# A nanobody against a Nocardioides WYL domain-containing protein

The nanobody covered a patch of strands on a WYL domain-containing protein from Nocardioides, along with neighbouring loops and a short stretch of helix. Every structure and binding effect described here was calculated, and none was measured.

Target sequence: SGALAALREAVETATTVVITYVDNHGTRSDRVVEPVRVEGGQLVARDRRADDTRAYAVHRILDVRPAES

Starting nanobody: QVQLQESGGGLVQAGGSLRLSCAASGRTFSTYDMGWFRQAPGKEREFVAAIFSDGDYTYDADSVKGRFAISRDNAKNTVYLQMNSLKPEDTAVYYCAATDSDGFLWRPSSYDYWGQGTQVTVSS

Computed backbone of the complex, before any changes:
């Protein structure tokens, strides 16, 4: 889908993005992340301020947009 | 809060098939991502396959890709591992695991609940 393509591009260019994510309980939130790789249907991404790396299910990402204006 | 029980293991000849089942008890099975792991004697627990809580999305380890298939039936609170074209190197104790939080599905540390395991032995 378009979201997967945007994520793969962000990985290649080290671009910080905002993702709209729905967790296992259906809770929606916006997350500011630096994509590292896409593996196993999950986006592996970093929050540089927190130095925290997390995995997000790609199919639960509703939207991907640049963090910069 | 989630209890997991594996079944379906046993002795099988190389090239054969087995279907493992993992029965879950608990109110929230449908919100859990599920995984299968295996551990041979003297080795660390190895990722086999995972399935997301919302159905058709799965991920298989390269070593089993094309041979094993994970599936789930939320109405029965059960996860399955269909194992085909079995090889002696597939011999291990197989564990079912569950998590409902963000995490790396291929890492054991991401999972909060574990079954006791079921032995699969593949003879040559």
């Amino acid at each position: 889908s378009g979201a997967l393509a945007a994520l793969r591009e962000a990985v290649e260019t080290a671009t910080t993005v905002v993702i709209t994510y729905v967790d296992n309980h259906g809770t929606r939130s916006d997350r500011v992340v630096e994509p590292v790789r896409v593996e196993g249907g999950q986006l592996v991404a970093r929050d540089r301020r927190a130095d925290d790396t997390r995995a997000y299910a790609v199919h639960r990402i509703l939207d991907v947009r640049p963090a910069e204006s | 809060q989630v209890q997991l029980q594996e079944s379906g293991g046993g002795l099988v000849q190389a090239g054969g098939s087995l279907r493992l089942s993992c029965a879950a008890s608990g109110r929230t099975f449908s919100t859990y991502d599920m995984g299968w792991f295996r551990q041979a004697p003297g080795k660390e627990r190895e990722f086999v396959a995972a399935i997301f809580s919302d159905g058709d999305y799965t991920y298989d380890a390269d070593s089993v890709k094309g041979r094993f298939a994970i599936s789930r039936d939320n109405a029965k609170n059960t996860v399955y591992l269909q194992m085909n074209s079995l090889k002696p190197e597939d011999t291990a104790v197989y564990y079912c695991a569950a998590t409902d939080s963000d995490g790396f599905l291929w890492r054991p540390s991401s999972y909060d609940y574990w079954g006791q395991g079921t032995q699969v032995t593949v003879s040559s």

Numbering runs sequentially along each chain, without an antibody scheme, and residues belong to the nanobody unless assigned to the target. CDR1 met target Asn24 and Arg60, CDR2 gathered around target His59 and Arg60 in the helix, and CDR3 lay across the strands. Each design was made from the best one so far, the parent, and compared with it.

## Contacts across the three CDRs

Design 1, p.Thr31Glu/p.Asp102Trp, was a far poorer predicted binder. In the parent, the Thr31 backbone hydrogen-bonded to target Asn24, and Asp102 formed a salt bridge with target Arg31. The variant could not be placed reliably, perhaps because a bulky, neutral indole had replaced that charged partner.

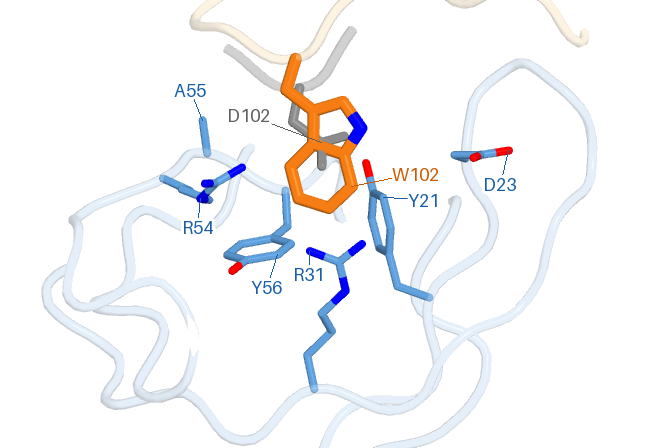
The p.Asp102Trp site near target Tyr21, Arg31 and Tyr56, with the old side chain gray, the new one orange and target residues blue. The close-ups each come from a single predicted structure, whose polar contacts are dashed; the text follows the consensus of the predictions, so the two can differ.

With p.Asp33Val/p.Leu105Pro, design 2 was expected to be a much weaker binder. Asp33 had engaged target Asn24 and Arg60, while Leu105 held target Gln42 through packing and a backbone hydrogen bond. No dependable complex emerged; valine's lack of charge and proline's backbone constraints were both plausible causes.

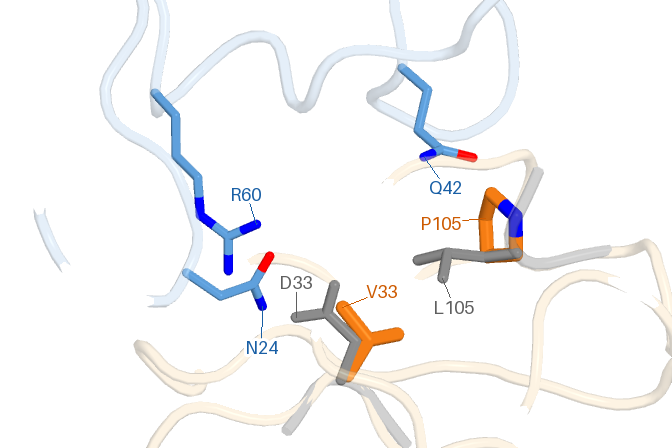
Substitutions p.Asp33Val/p.Leu105Pro, overlaid on the parent's pose beside target Asn24, Gln42 and Arg60.

Design 3 carried p.Asp100Leu/p.Phe104Asp and was a much poorer predicted binder. Its position was uncertain. Leucine could not reproduce the Asp100 side-chain hydrogen bond to target His25, and a carboxylate probably suited target Val44 and Ala55 less well than the Phe104 ring had.

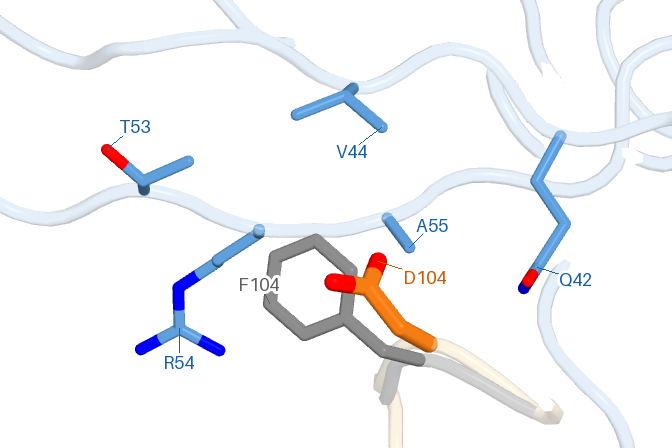
Substitution p.Phe104Asp, overlaid on the parent's pose near target Val44, Arg54 and Ala55.

Combining p.Asp33Asn/p.Tyr59Leu/p.Phe104Leu made design 4 a far poorer predicted binder. Asparagine removed the charge that paired with target Arg60, and the leucines replaced rings resting on target Gly40 and around target Val44. Without a trustworthy model of the complex, the effects could not be separated.

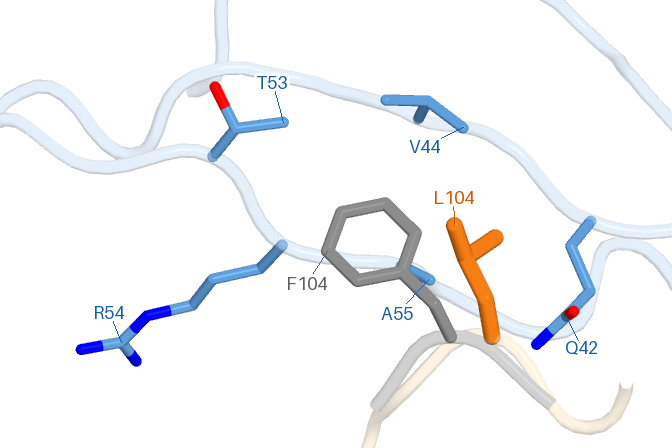
The p.Phe104Leu site with target Gln42, Val44 and Ala55.

Design 5, p.Ser53Lys/p.Asp102Ala/p.Phe104Leu, was expected to be a far weaker binder. No clear binding mode was found. Ser53 had hydrogen-bonded to target Arg60, which might repel a lysine; alanine gave up the salt bridge to target Arg31, and the ring over the strands was gone.

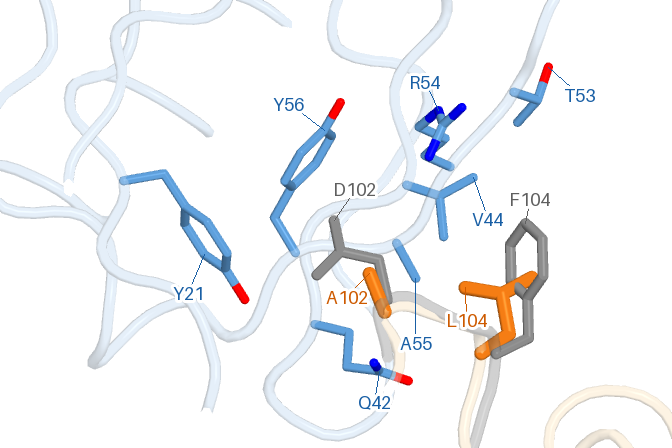
Substitutions p.Asp102Ala/p.Phe104Leu, overlaid on the parent's pose near target Tyr21, Val44 and Tyr56.

The pair p.Ser53Gly/p.Phe104Leu left design 6 a poorer predicted binder. It lacked the hydroxyl that had reached target Arg60 and the ring against target Val44, and its placement was unreliable. The decline was smaller than in design 5, possibly because it kept Asp102 and introduced no lysine.

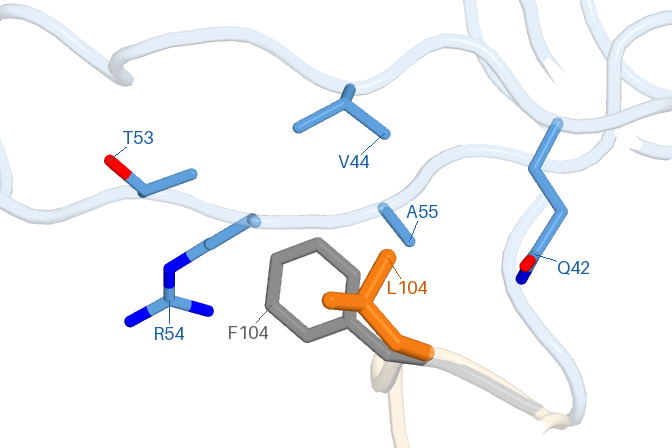
Substitution p.Phe104Leu beside target Val44, Thr53 and Arg54.

In design 7, p.Phe52Leu/p.Asp54Asn gave a much poorer predicted binder. Phe52 had lain against target Gln42, Ala57 and His59, while Asp54 hydrogen-bonded to that histidine and paired with target Arg60. The new contacts were unresolved, but losing the flat ring, the charge or both probably mattered.

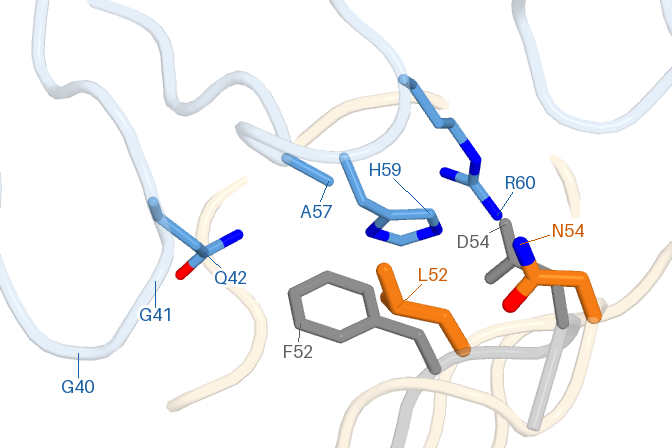
The p.Phe52Leu/p.Asp54Asn sites with target Gln42, Ala57, His59 and Arg60.

Design 8, p.Asp54Ile/p.Phe104Leu, was expected to be a much weaker binder. It yielded no credible arrangement, and isoleucine offered nothing polar to target His59 or Arg60. Leu104 had again replaced the ring on the strands, but never appeared alone, so its own cost remained unknown.

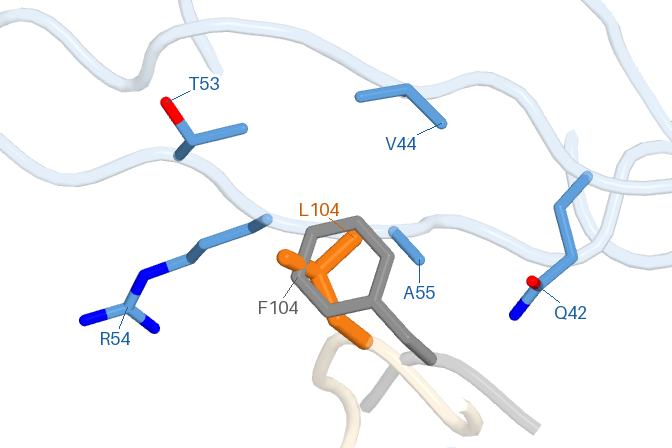
Substitution p.Phe104Leu among target Gln42, Val44, Arg54 and Ala55.

Introducing p.Thr31Ala/p.Asp33Tyr made design 9 a far poorer predicted binder. Its geometry was undetermined. Alanine could in principle keep the backbone bond to target Asn24, so the likelier problem was a large, neutral tyrosine replacing the aspartate between target Asn24 and Arg60.

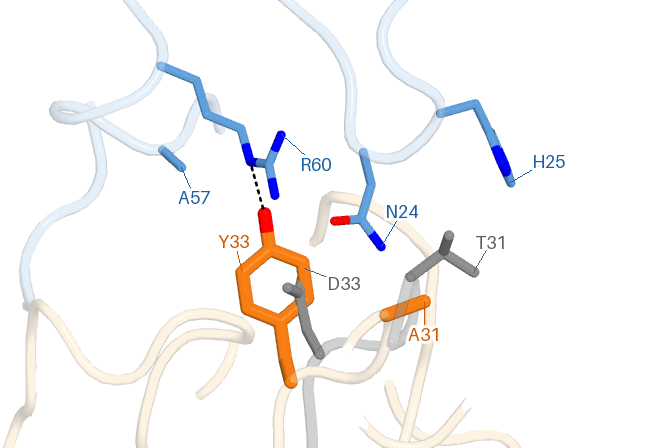
The p.Thr31Ala/p.Asp33Tyr sites near target Asn24, His25 and Arg60.

Design 10, p.Asp33Asn/p.Phe52Leu/p.Ser53Ile, was a much poorer predicted binder. It removed a charge and a hydroxyl directed at target Arg60, plus the ring against target His59. Those changes around the helix may explain why no convincing complex was obtained.

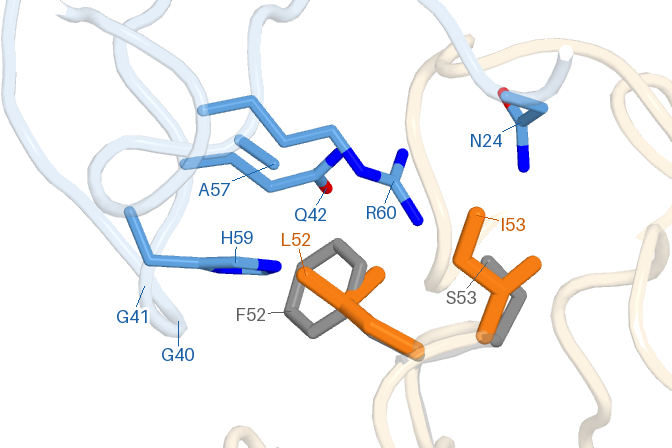
Substitutions p.Phe52Leu/p.Ser53Ile, overlaid on the parent's pose near target Ala57, His59 and Arg60.

With p.Phe52Asn/p.Tyr59Asn, design 11 was expected to be a far weaker binder. Small polar amides seemed unlikely to replace the aromatic packing on target Gly40, Gln42, Ala57 and His59, although the model was too uncertain to show this. The starting nanobody remained the parent.

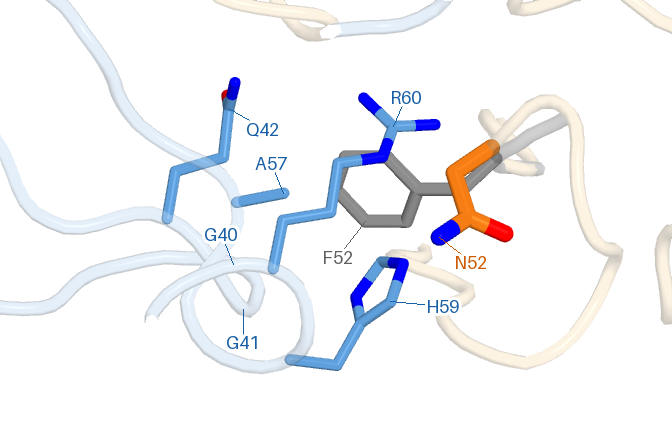
Substitution p.Phe52Asn, overlaid on the parent's pose beside target Gln42, Ala57 and His59.

## The target's Asn24 loop, strands and His59

Design 12, p.Thr31Ile/p.Ser101Glu, was a better predicted binder and became the parent. Ile31 kept the bond to target Asn24, as a backbone contact would allow, and Glu101, like serine, only grazed that residue. Neighbouring Asp102 gained packing and a hydrogen bond with target Tyr21. This suggested a small CDR3 adjustment, attributable to neither substitution alone.

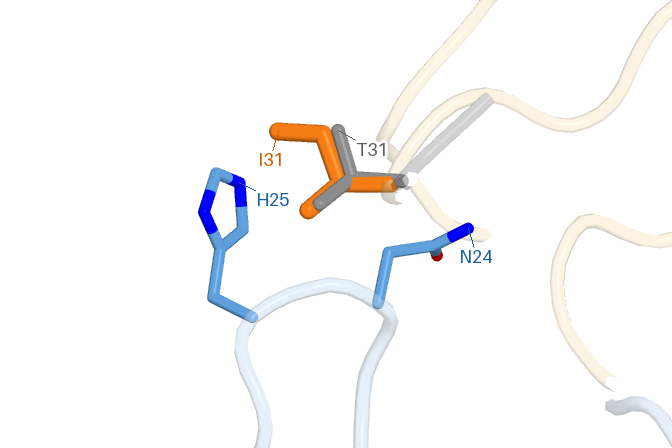
Substitution p.Thr31Ile beside target Asn24 and His25.

Adding p.Tyr57Phe/p.Phe104Pro/p.Tyr111Met produced design 13, which was expected to be a stronger binder, and all three were kept. Phe57 still leaned on target His59, and position 111 made no lasting contact before or after. Pro104 retained target Ala55 but gave up target Val44, Thr53 and Arg54.

Meanwhile, Asp100 shifted its packing from target His25 to target Asn24, and Asp102 left target Tyr21 for target Tyr56. These contacts did not readily explain the gain, though proline may have stiffened CDR3 in a useful shape.

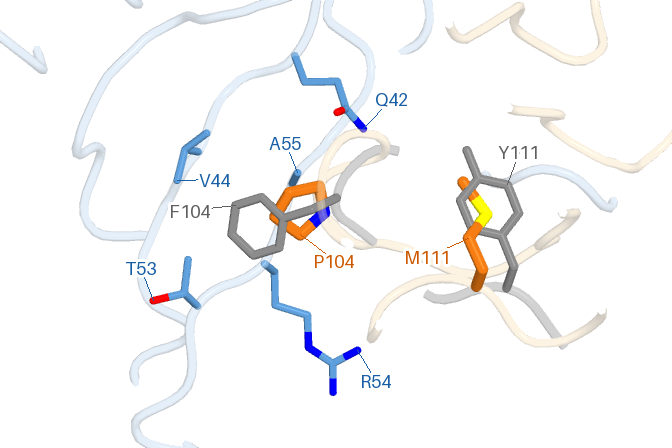
The p.Phe104Pro/p.Tyr111Met sites, with target Val44, Arg54 and Ala55.

Design 14, p.Ile31Phe/p.Glu101Lys/p.Pro104Val, was a poorer predicted binder and was dropped. Phe31 kept the backbone bond and added packing on target His25, Lys101 still only brushed target Asn24, and Val104 still touched target Ala55. With no contact lost, the cost may have come from the charge reversal near an arginine-rich surface or from losing proline's rigidity.

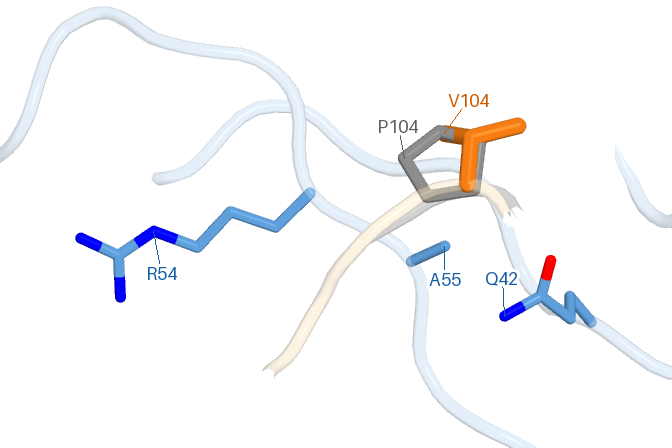
Substitution p.Pro104Val near target Gln42, Arg54 and Ala55.

The substitutions p.Phe57Tyr/p.Arg107Asp made design 15 a better predicted binder and the new parent. Restored Tyr57 lay against target His59 as phenylalanine had. Arg107 had skimmed target Thr53, whereas Asp107 had no persistent partner, and Asp102 gained packing on target Arg54. A more negative CDR3 may have complemented the target's arginines, though the charge change was not tested alone.

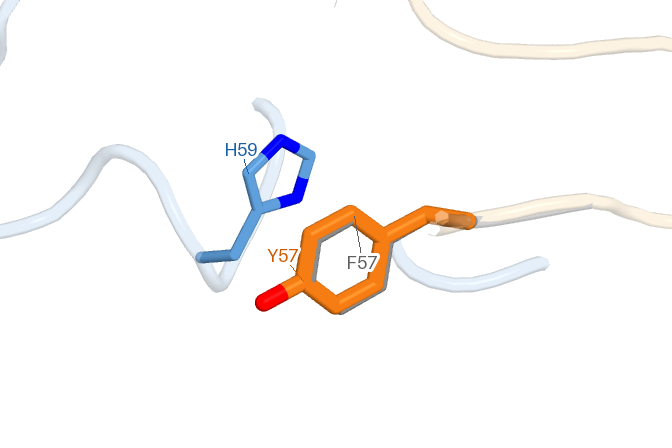
Substitution p.Phe57Tyr beside target His59.

## The target's helix and Gln42

Design 16, p.Phe52Ala/p.Tyr57Leu, was expected to be a much weaker binder. Both rings had contacted target His59, and Phe52 also covered target Gln42 and Ala57. The variant had no well-defined placement, consistent with smaller aliphatic groups leaving that surface poorly covered.

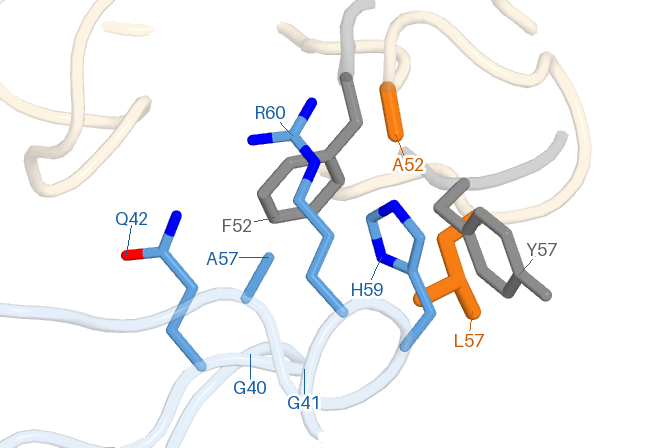
The p.Phe52Ala/p.Tyr57Leu sites with target Gln42, Ala57 and His59.

In design 17, p.Phe52Arg/p.Asp54Tyr gave a far poorer predicted binder. The parent's Phe52 packing and Asp54 hydrogen bond had converged on target His59. New contacts could not be assigned, but adding a positive charge and removing a negative one near target Arg60 was probably unfavorable.

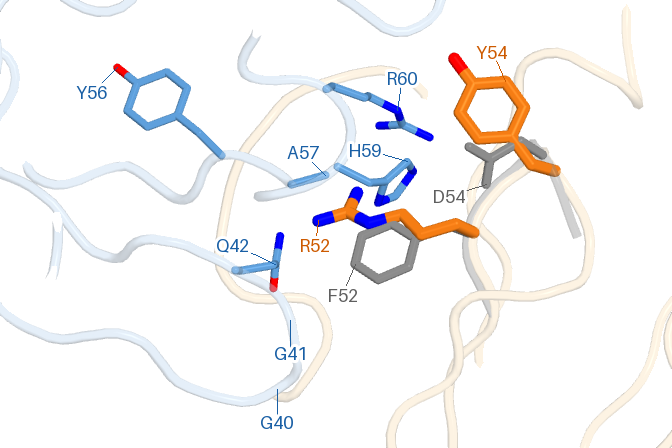
Substitutions p.Phe52Arg/p.Asp54Tyr, overlaid on the parent's pose near target Gln42, His59 and Arg60.

Design 18, p.Ser53Thr/p.Gly103Asp, was a roughly equivalent predicted binder and was not retained. Thr53 preserved the hydrogen bond to target Arg60, while Asp103 kept the backbone bond to target Gln42 and added a salt bridge to target Arg54. However, Asp54 lost its hold on target His59, and Trp106 no longer rested on target Gln42, which may have cancelled any gain.

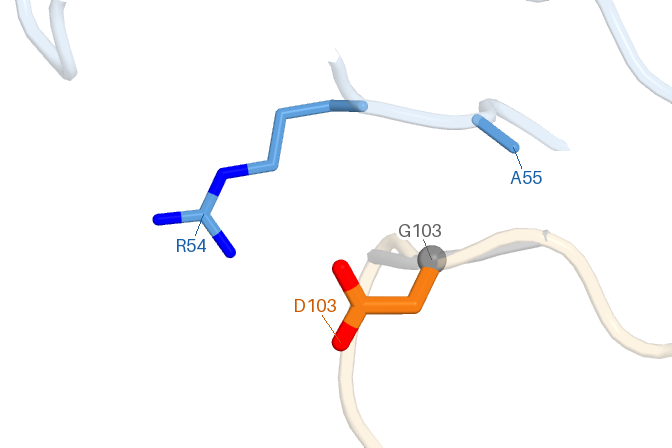
Substitution p.Gly103Asp beside target Arg54 and Ala55.

## The whole interface

Design 15 was the best overall and a far better predicted binder than the start, with moderate confidence in its modelled interface. It carried p.Thr31Ile/p.Ser101Glu/p.Phe104Pro/p.Arg107Asp/p.Tyr111Met.

Final nanobody: QVQLQESGGGLVQAGGSLRLSCAASGRTFSIYDMGWFRQAPGKEREFVAAIFSDGDYTYDADSVKGRFAISRDNAKNTVYLQMNSLKPEDTAVYYCAATDEDGPLWDPSSMDYWGQGTQVTVSS

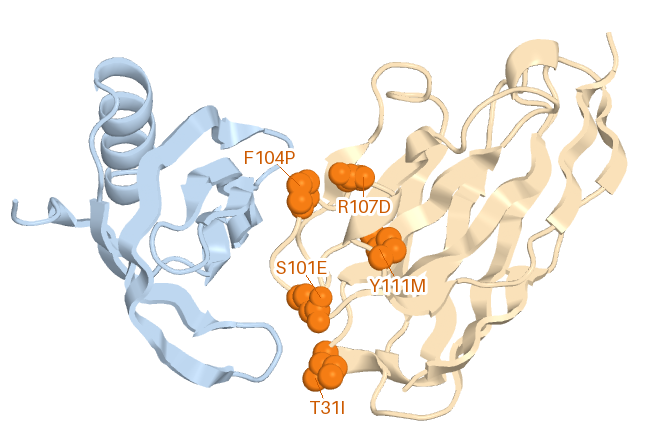
The final complex, with the target pale blue, the nanobody pale orange and side chains that differ from the start as orange spheres.

Around the target's helix, the predictions favored an acid at 33 and a small hydroxyl side chain at 53 for target Arg60, with Asp54 and aromatic rings at 52 and 57 for target His59. Elsewhere, the best model used Asp100 for target His25, Asp102 for target Arg31, and Tyr59 and Trp106 around target Glu39. Backbone bonds linked position 31 to target Asn24 and positions 103 and 105 to target Gln42.

Predicted gains came from combinations that preserved this core while adding proline at 104 or acids at the CDR3 margin. The predictions disfavored combinations that removed the core aspartates, replaced Phe52 or added positive charge. Because substitutions always came in groups, each single-position preference remained an inference.